Editing a minibinder against a DUF559 domain-containing protein

The target was a DUF559 domain-containing protein from unclassified Bacteroides: MNITEVNNNEYTHPAAERLWQMLKDRQVKDLFFFHHCRVGMYTLEFYCPAVYLAVELYNETDSSDIPDAEREEYLEDCYGIRIIRFGRQEVLDEPSHVQNEIVRQVEGRMFCEEEPKPHS

The starting minibinder, 77 residues long: SYLSEEELDKIEEEIEDVMNNLAKKLAEGKISKAEVKSILKNYLKKNYPGLSPDDFEMVLQMAMFYVVHEARARARQ

Backbone model:
Amino acid sequence: MNITEVNNNEYTHPAAERLWQMLKDRQVKDLFFFHHCRVGMYTLEFYCPAVYLAVELYNETDSSDIPDAEREEYLEDCYGIRIIRFGRQEVLDEPSHVQNEIVRQVEGRMFCEEEPKPHS
Amino acid sequence: SYLSEEELDKIEEEIEDVMNNLAKKLAEGKISKAEVKSILKNYLKKNYPGLSPDDFEMVLQMAMFYVVHEARARARQ
Repeated sequence: MNITEVNNNEYTHPAAERLWQMLKDRQVKDLFFFHHCRVGMYTLEFYCPAVYLAVELYNETDSSDIPDAEREEYLEDCYGIRIIRFGRQEVLDEPSHVQNEIVRQVEGRMFCEEEPKPHS
Repeated sequence: SYLSEEELDKIEEEIEDVMNNLAKKLAEGKISKAEVKSILKNYLKKNYPGLSPDDFEMVLQMAMFYVVHEARARARQ
């Protein structure tokens, strides 16, 4: 069994790997997603700058893994970045639903011609 | 043209000193975001002339976010 590349790289949760495989290589409406983008004091797991949309995972089994309102307000107010979230198990169990929802969110922001960040 | 994640990481490493210098100047108020963007555009055109338009924009967007993020981190505390 040749799993050397997995063993030689930092271990990533399978849901995060699955999500990245959906987003990479302009698979979503021919737009780039970046992996681990730092924005101020926060890091975005997956970010599409063309439409100011971040996609993040949360762990459904960790009750402390909840949206951080201060972080969301900062990213929205200062950068116009919207975050959508999916559960780890949701990504693994319903990958087509997750991909379809990401496409819908991206498409919705592609039709909005107003940029949320006038000084960006 | 398709930048691999490895190629993008290498470009980020290669331009890190330029981005850090710009972030410092931006945090100190010595240059504006518009000047940062202009400097980065010219730098990328000179040093990475083979980038496709899409890859150029991707790298420019990444570099701009790096500089702005780092400058704001320096200014907050």

Every structure and binding outcome here was computed, and none was measured.

Step 1. The first edit was Q61V, in helix 3 of the binder, where the glutamine had rested against the target's Pro49. Against the target, Q61V made for a far better predicted binder, and this design became the current lead. Val61 sat against the target's Phe32 and Phe34 instead, and the binder's Glu57 also picked up Phe32. A compact, nonpolar side chain probably suited those aromatic rings better than a longer one ending in a polar amide.

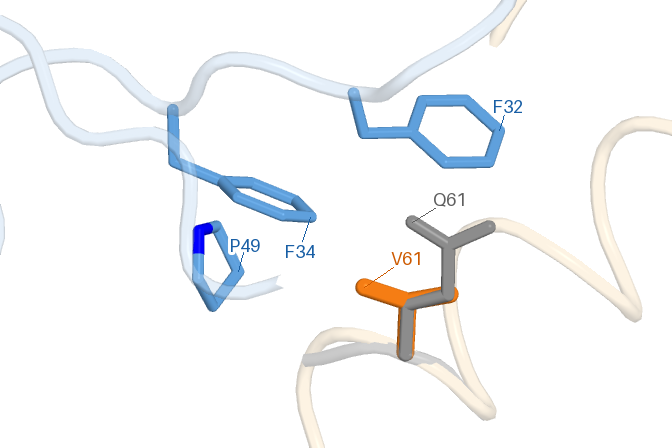
Q61V with target residues Phe32, Phe34 and Pro49; in close-ups the old side chain is gray, the new one orange and the target's residues blue. Only one of the repeated predictions is pictured each time, with dashes for its possible hydrogen bonds; the text counts only contacts that most of the models share.

Step 2. M58I changed a helix 3 methionine that lay against the target's Phe32 and Phe34. Compared with the current lead, the computed outcome was strongly negative for binding, so Met58 stayed. The variant could not be placed reliably on the target. Both side chains are hydrophobic, which suggested a problem of shape: isoleucine branches next to the backbone and may not have fitted where a flexible methionine could.

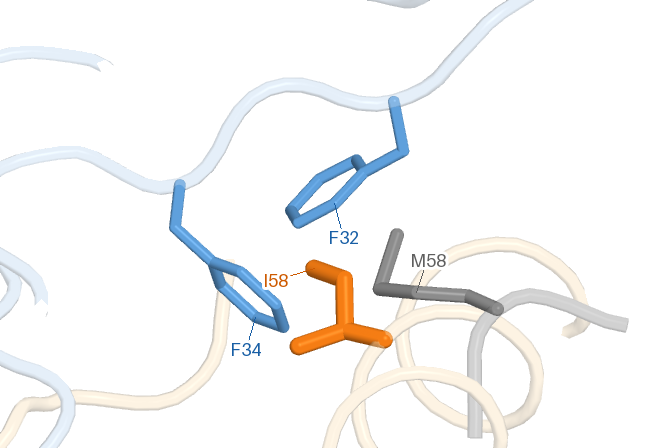
M58I beside the target's Phe32 and Phe34.

Step 3. Further along helix 3, H69V replaced a histidine that touched the target's Val39, Tyr47, Tyr52 and Tyr79 and hydrogen-bonded to Tyr47. With this edit, the binder was predicted to bind less readily, and it was dropped. Val69 reached only Tyr79, although the binder's Val61 added a contact with the target's Pro49. Valine was probably too short to span the tyrosine cluster, and its side chain could not supply the hydrogen bond.

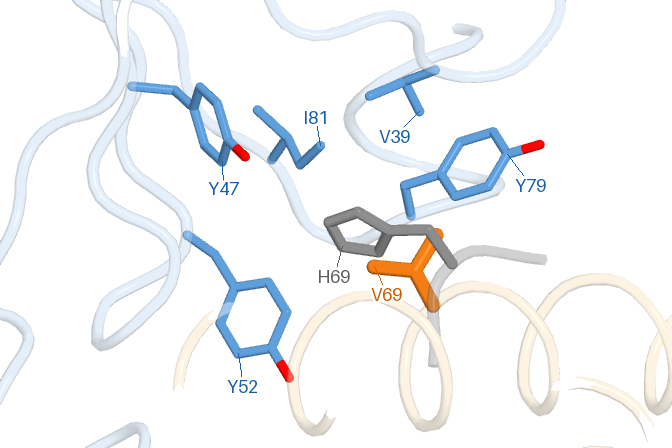
H69V among the target's Val39, Tyr47, Tyr52, Tyr79 and Ile81.

Step 4. V61H returned to the helix 3 valine sitting on the target's Phe32 and Phe34. The edit made for a far worse binder in the prediction, and Val61 was retained. No dependable arrangement of the complex emerged. Since valine had also outdone glutamine, the likeliest reading was that this spot preferred a small hydrophobic group to a larger, more polar one.

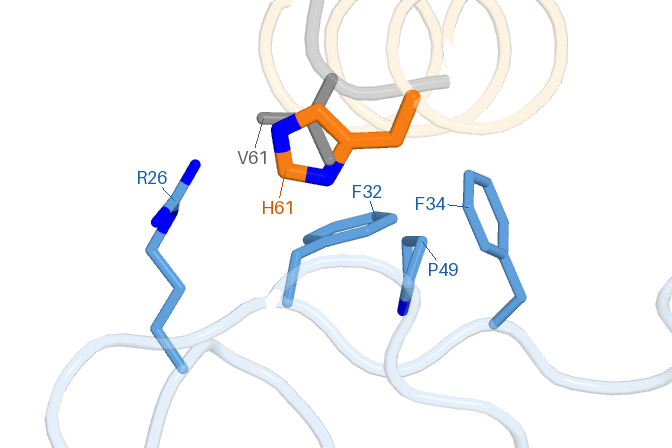
V61H with the target's Arg26, Phe32, Phe34 and Pro49.

Step 5. D54M replaced a helix 3 aspartate that only grazed the target's Arg26 and Phe32 in the current lead, though it had formed a salt bridge with Arg26 in the starting design. The computed effect on binding was strongly negative, and the edit was discarded. There was no trustworthy bound structure to inspect. A negative charge near Arg26 may have mattered even without close contact, and aspartate can also stabilize the start of a helix.

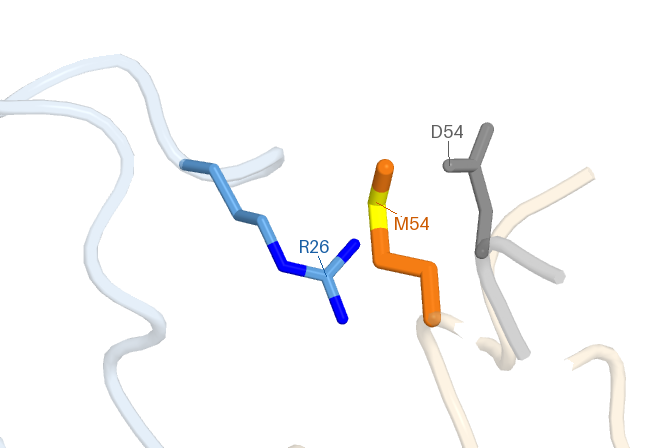
D54M near the target's Arg26.

Step 6. At the far end of helix 3, R76D reversed the charge of an arginine that leaned on the target's Cys78. The binder was now expected to bind much less readily, so the current lead kept Arg76. The variant's position on the target was left uncertain. Arginine has a long nonpolar stem that can lie against a cysteine, and the short, charged aspartate presumably offered no equivalent surface.

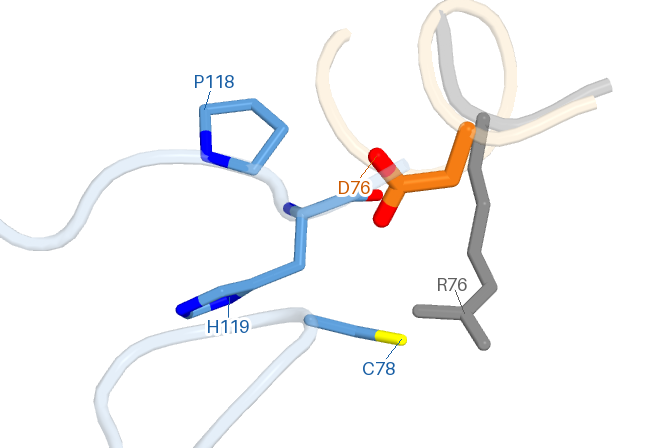
R76D overlaid on the earlier complex, with the target's Cys78, Pro118 and His119.

Step 7. R74L changed a nearby helix 3 arginine that had no consistent contact with the target. This made for a better predicted binder, and the design carrying Q61V and R74L became the current lead. Leu74 had no consistent partner on the target either, so the contacts did not explain the gain. Leucine may have helped the binder's own packing, but that was only a guess.

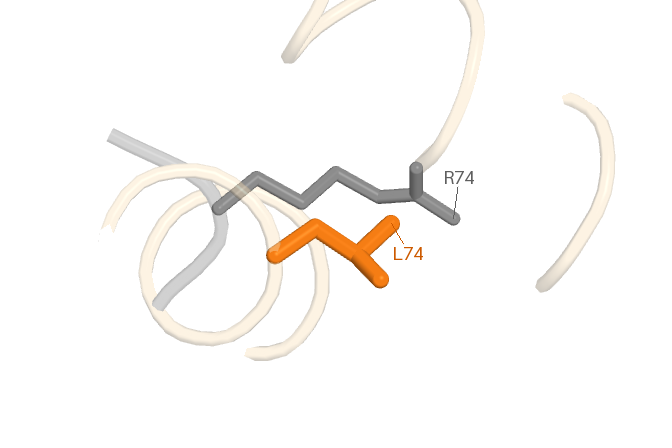
R74L, with no target residue close enough to draw.

Step 8. M19R put a charge into helix 1, at a methionine with no lasting target contact. Set against the current lead, the modelled outcome was strongly negative for binding, and Met19 stayed. Arg19 found no steady partner, yet the binder shifted on the target. Its Glu5 gained packing and a hydrogen bond with target His36, and its Met62 met target Cys37. Meanwhile its Tyr2 lost target Phe32, and its His69 lost target Val39 and the hydrogen bond to Tyr47. The arginine may have disturbed how the binder's helices sat together.

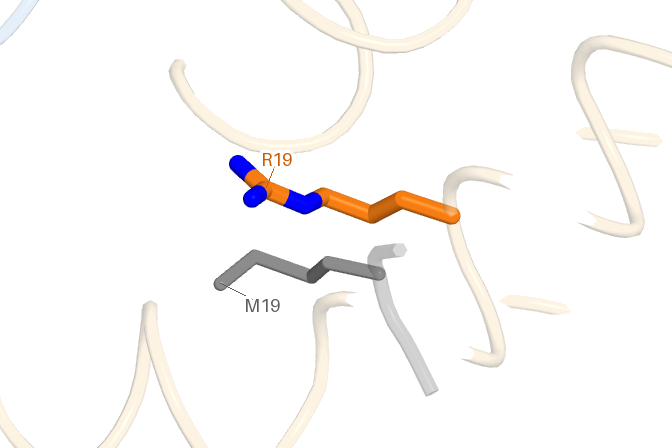
M19R, with no target residue near enough to appear.

Step 9. M58Q put glutamine in place of the helix 3 methionine that contacted the target's Phe32 and Phe34. The binder was predicted to bind about as before, and the current lead was left unchanged. Gln58 kept Phe32 but not Phe34, while the binder's Glu5 gained a hydrogen bond to the target's His36. Taken with M58I, this suggested that length and flexibility mattered more here than hydrophobicity alone.

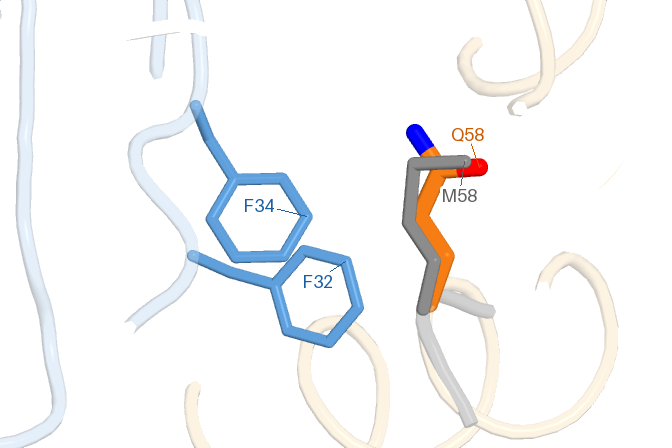
M58Q next to the target's Phe32 and Phe34.

Step 10. F65M removed a ring from the middle of helix 3, where it had nestled among the target's Phe34, Cys37, Tyr47 and Pro49. The edit made for an essentially unchanged predicted binder and was not carried forward. Met65 touched all the same target residues. Apparently an aromatic ring was not essential, provided that a sizeable hydrophobic side chain could adapt to the same space.

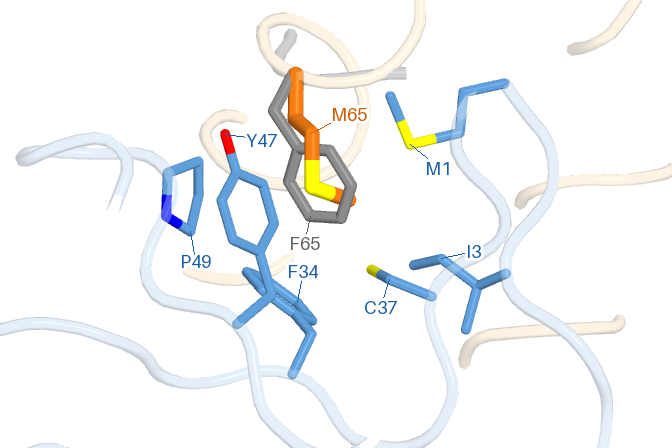
F65M among target residues including Phe34, Cys37, Tyr47 and Pro49.

Step 11. V68F enlarged a helix 3 valine that made no regular contact with the target. Relative to the current lead, the computed result was negative for binding, and the edit was set aside. Phe68 merely brushed the target's Tyr52. Elsewhere, binder Phe65 traded target Tyr47 for Ala50, binder Ala73 met target Tyr79, and binder Arg76 hydrogen-bonded to the backbone of target Asp77. The bulky ring may have nudged the helix into a poorer fit, which the added contacts did not offset.

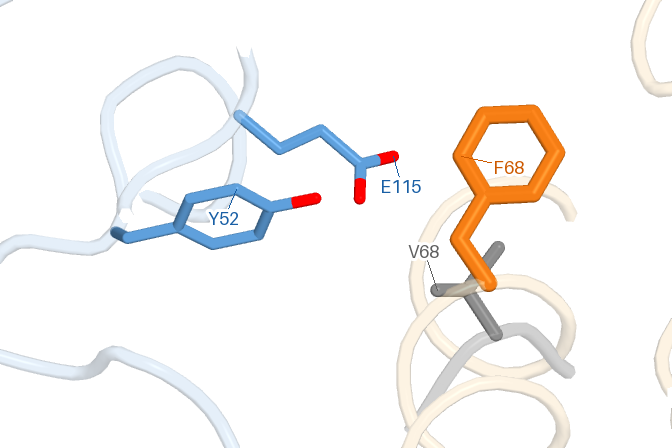
V68F with the target's Tyr52 and Glu115.

Step 12. H69M revisited the helix 3 histidine that lay among the target's Val39, Tyr47, Tyr52 and Tyr79, with a hydrogen bond to Tyr47. The edited binder was expected to bind less readily, so His69 remained. Met69 kept Tyr52 and Tyr79 but lost Val39 and Tyr47. Binder Glu5 gained a hydrogen bond to target His36, and binder Glu57 a salt bridge with target Arg26. Both replacements at position 69 gave up Val39 and Tyr47, suggesting that the ring's fit and hydrogen bond were what counted.

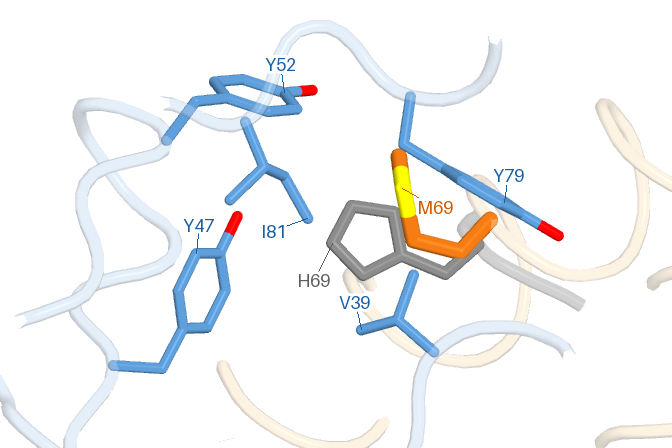
H69M with the target's Val39, Tyr47, Tyr52, Tyr79 and Ile81.

Step 13. F65I placed isoleucine at the helix 3 site where phenylalanine contacted the target's Phe34, Cys37, Tyr47 and Pro49. Against the target, it made for a far worse modelled binder, and Phe65 stayed. The prediction gave no convincing placement for the variant. Because methionine had been tolerated, loss of the ring was an unlikely explanation. Isoleucine's shorter reach and early branching were more plausible causes, echoing position 58.

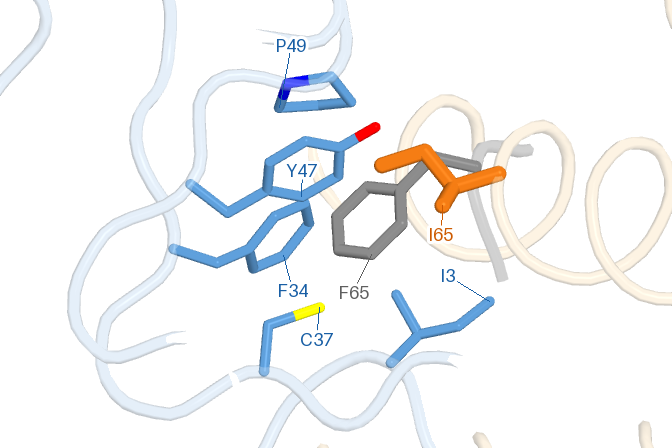
F65I with the target's Ile3, Phe34, Cys37, Tyr47 and Pro49.

Step 14. In helix 2, K33H replaced a lysine that formed a salt bridge with the target's Glu115. The computed comparison with the current lead came out strongly negative for binding, and the lysine was kept. His33 held no steady contact with the target, and the binder sat differently. Being shorter and mostly uncharged, histidine probably could not maintain an ion pair that had helped position the binder.

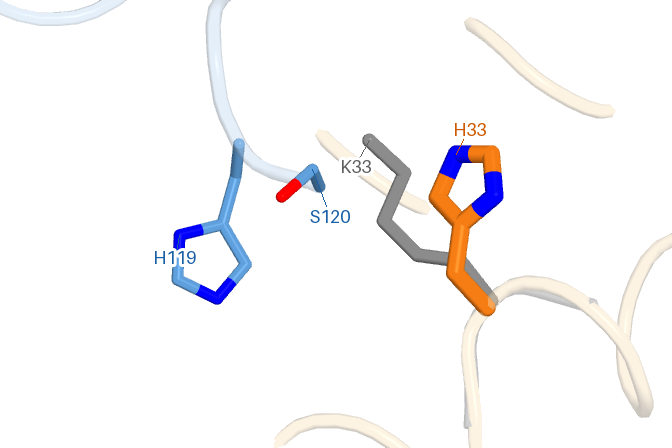
K33H with the target's His119 and Ser120, the earlier binder overlaid on the variant's complex.

Step 15. E5R reversed the charge of a helix 1 glutamate that both touched and hydrogen-bonded to the target's His35. With arginine there, the binder was predicted to bind less readily, and the edit was not kept. Arg5 still lay against His35, but the hydrogen bond was gone. The histidine likely needed an acceptor, a role that a carboxylate can fill and an arginine side chain cannot.

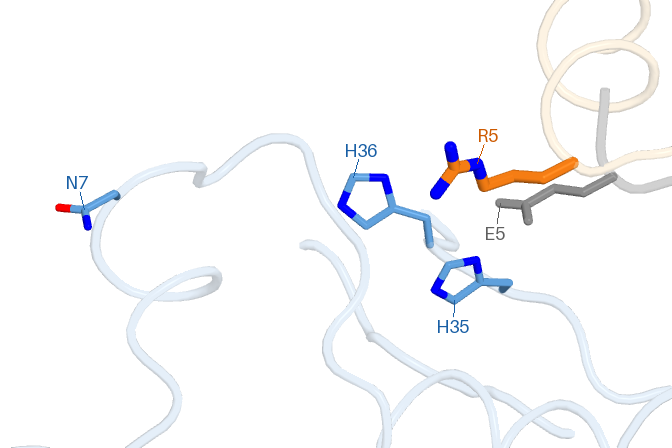
E5R beside the target's Asn7, His35 and His36.

Step 16. R76L went back to the arginine near the end of helix 3 that rested on the target's Cys78. It made for a better predicted binder and joined Q61V and R74L in the current lead. Leu76 contacted both Cys78 and Tyr79 on the target, and the binder's Arg72 gained a hydrogen bond to the Cys78 backbone. Together with R76D, this suggested that the site rewarded nonpolar surface and did not need a positive charge.

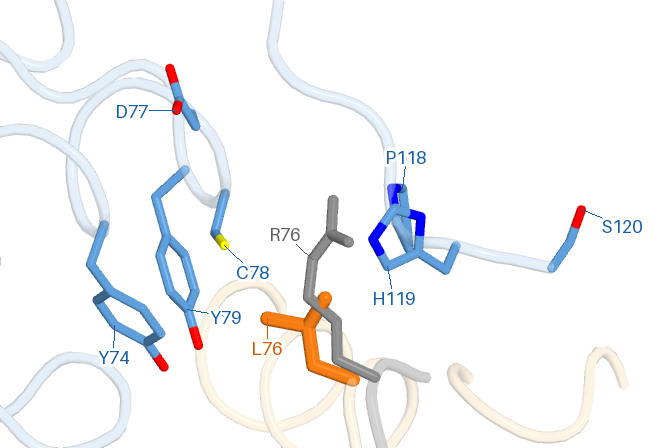
R76L with target residues including Tyr74, Asp77, Cys78 and Tyr79.

Step 17. E57R swapped the charge of a helix 3 glutamate that lay against the target's Phe32. Compared with the current lead, the computed outcome was strongly negative for binding, so Glu57 stayed. No reliable complex was obtained, leaving the new contacts unknown. Repulsion from the target's nearby Arg26 was a plausible cause, consistent with the cost of removing the binder's Asp54.

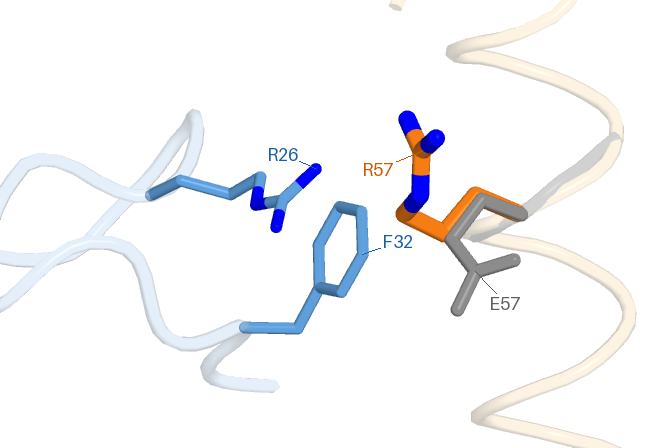
E57R overlaid on the earlier complex, with the target's Arg26 and Phe32.

The best design overall came from step 16 and carried Q61V, R74L and R76L. It was predicted to bind far better than the starting design, and its interface was modelled with confidence.

Its sequence: SYLSEEELDKIEEEIEDVMNNLAKKLAEGKISKAEVKSILKNYLKKNYPGLSPDDFEMVLVMAMFYVVHEARALALQ

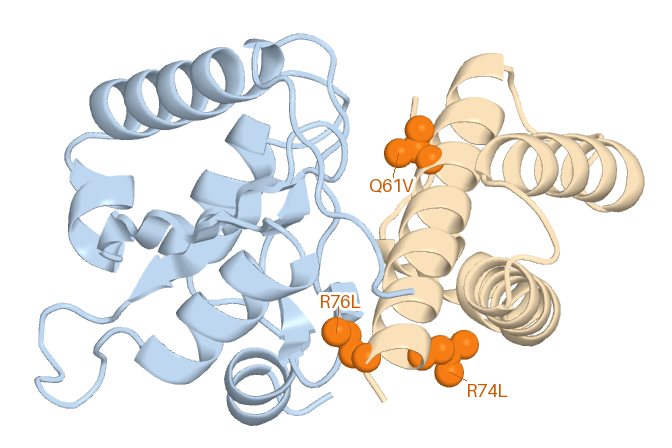
The final complex, with the target in pale blue, the binder in pale orange and the side chains changed by Q61V, R74L and R76L as orange spheres.

For this target, the predictions favored a binder that laid one face of helix 3 along a largely aromatic surface. Over the target's Phe32 and Phe34, they preferred a small hydrophobic valine at binder position 61 and a flexible methionine or glutamine at 58, with the binder's Tyr2, Leu8 and Met62 adding contacts. Binder position 65 took phenylalanine or methionine against the target's Phe34, Cys37, Tyr47 and Pro49. Further along, histidine did best at 69, hydrogen-bonded to the target's Tyr47, and leucine at 76, against the target's Cys78 and Tyr79. The binder's Arg72 and the backbone of its Ala73 added hydrogen bonds at that end.

Around this core, the predictions favored keeping the binder's acidic Asp54 and Glu57 near target Arg26, its Glu5 as a partner for target His35, and its Lys33, which had paired with target Glu115 in an earlier lead. They disfavored isoleucine at binder positions 58 and 65, larger polar residues at 61, a bulky ring at 68, valine or methionine at 69, and aspartate at 76. Binder positions without steady target contacts mattered too: leucine at 74 and methionine at 19 were each predicted to serve better than arginine.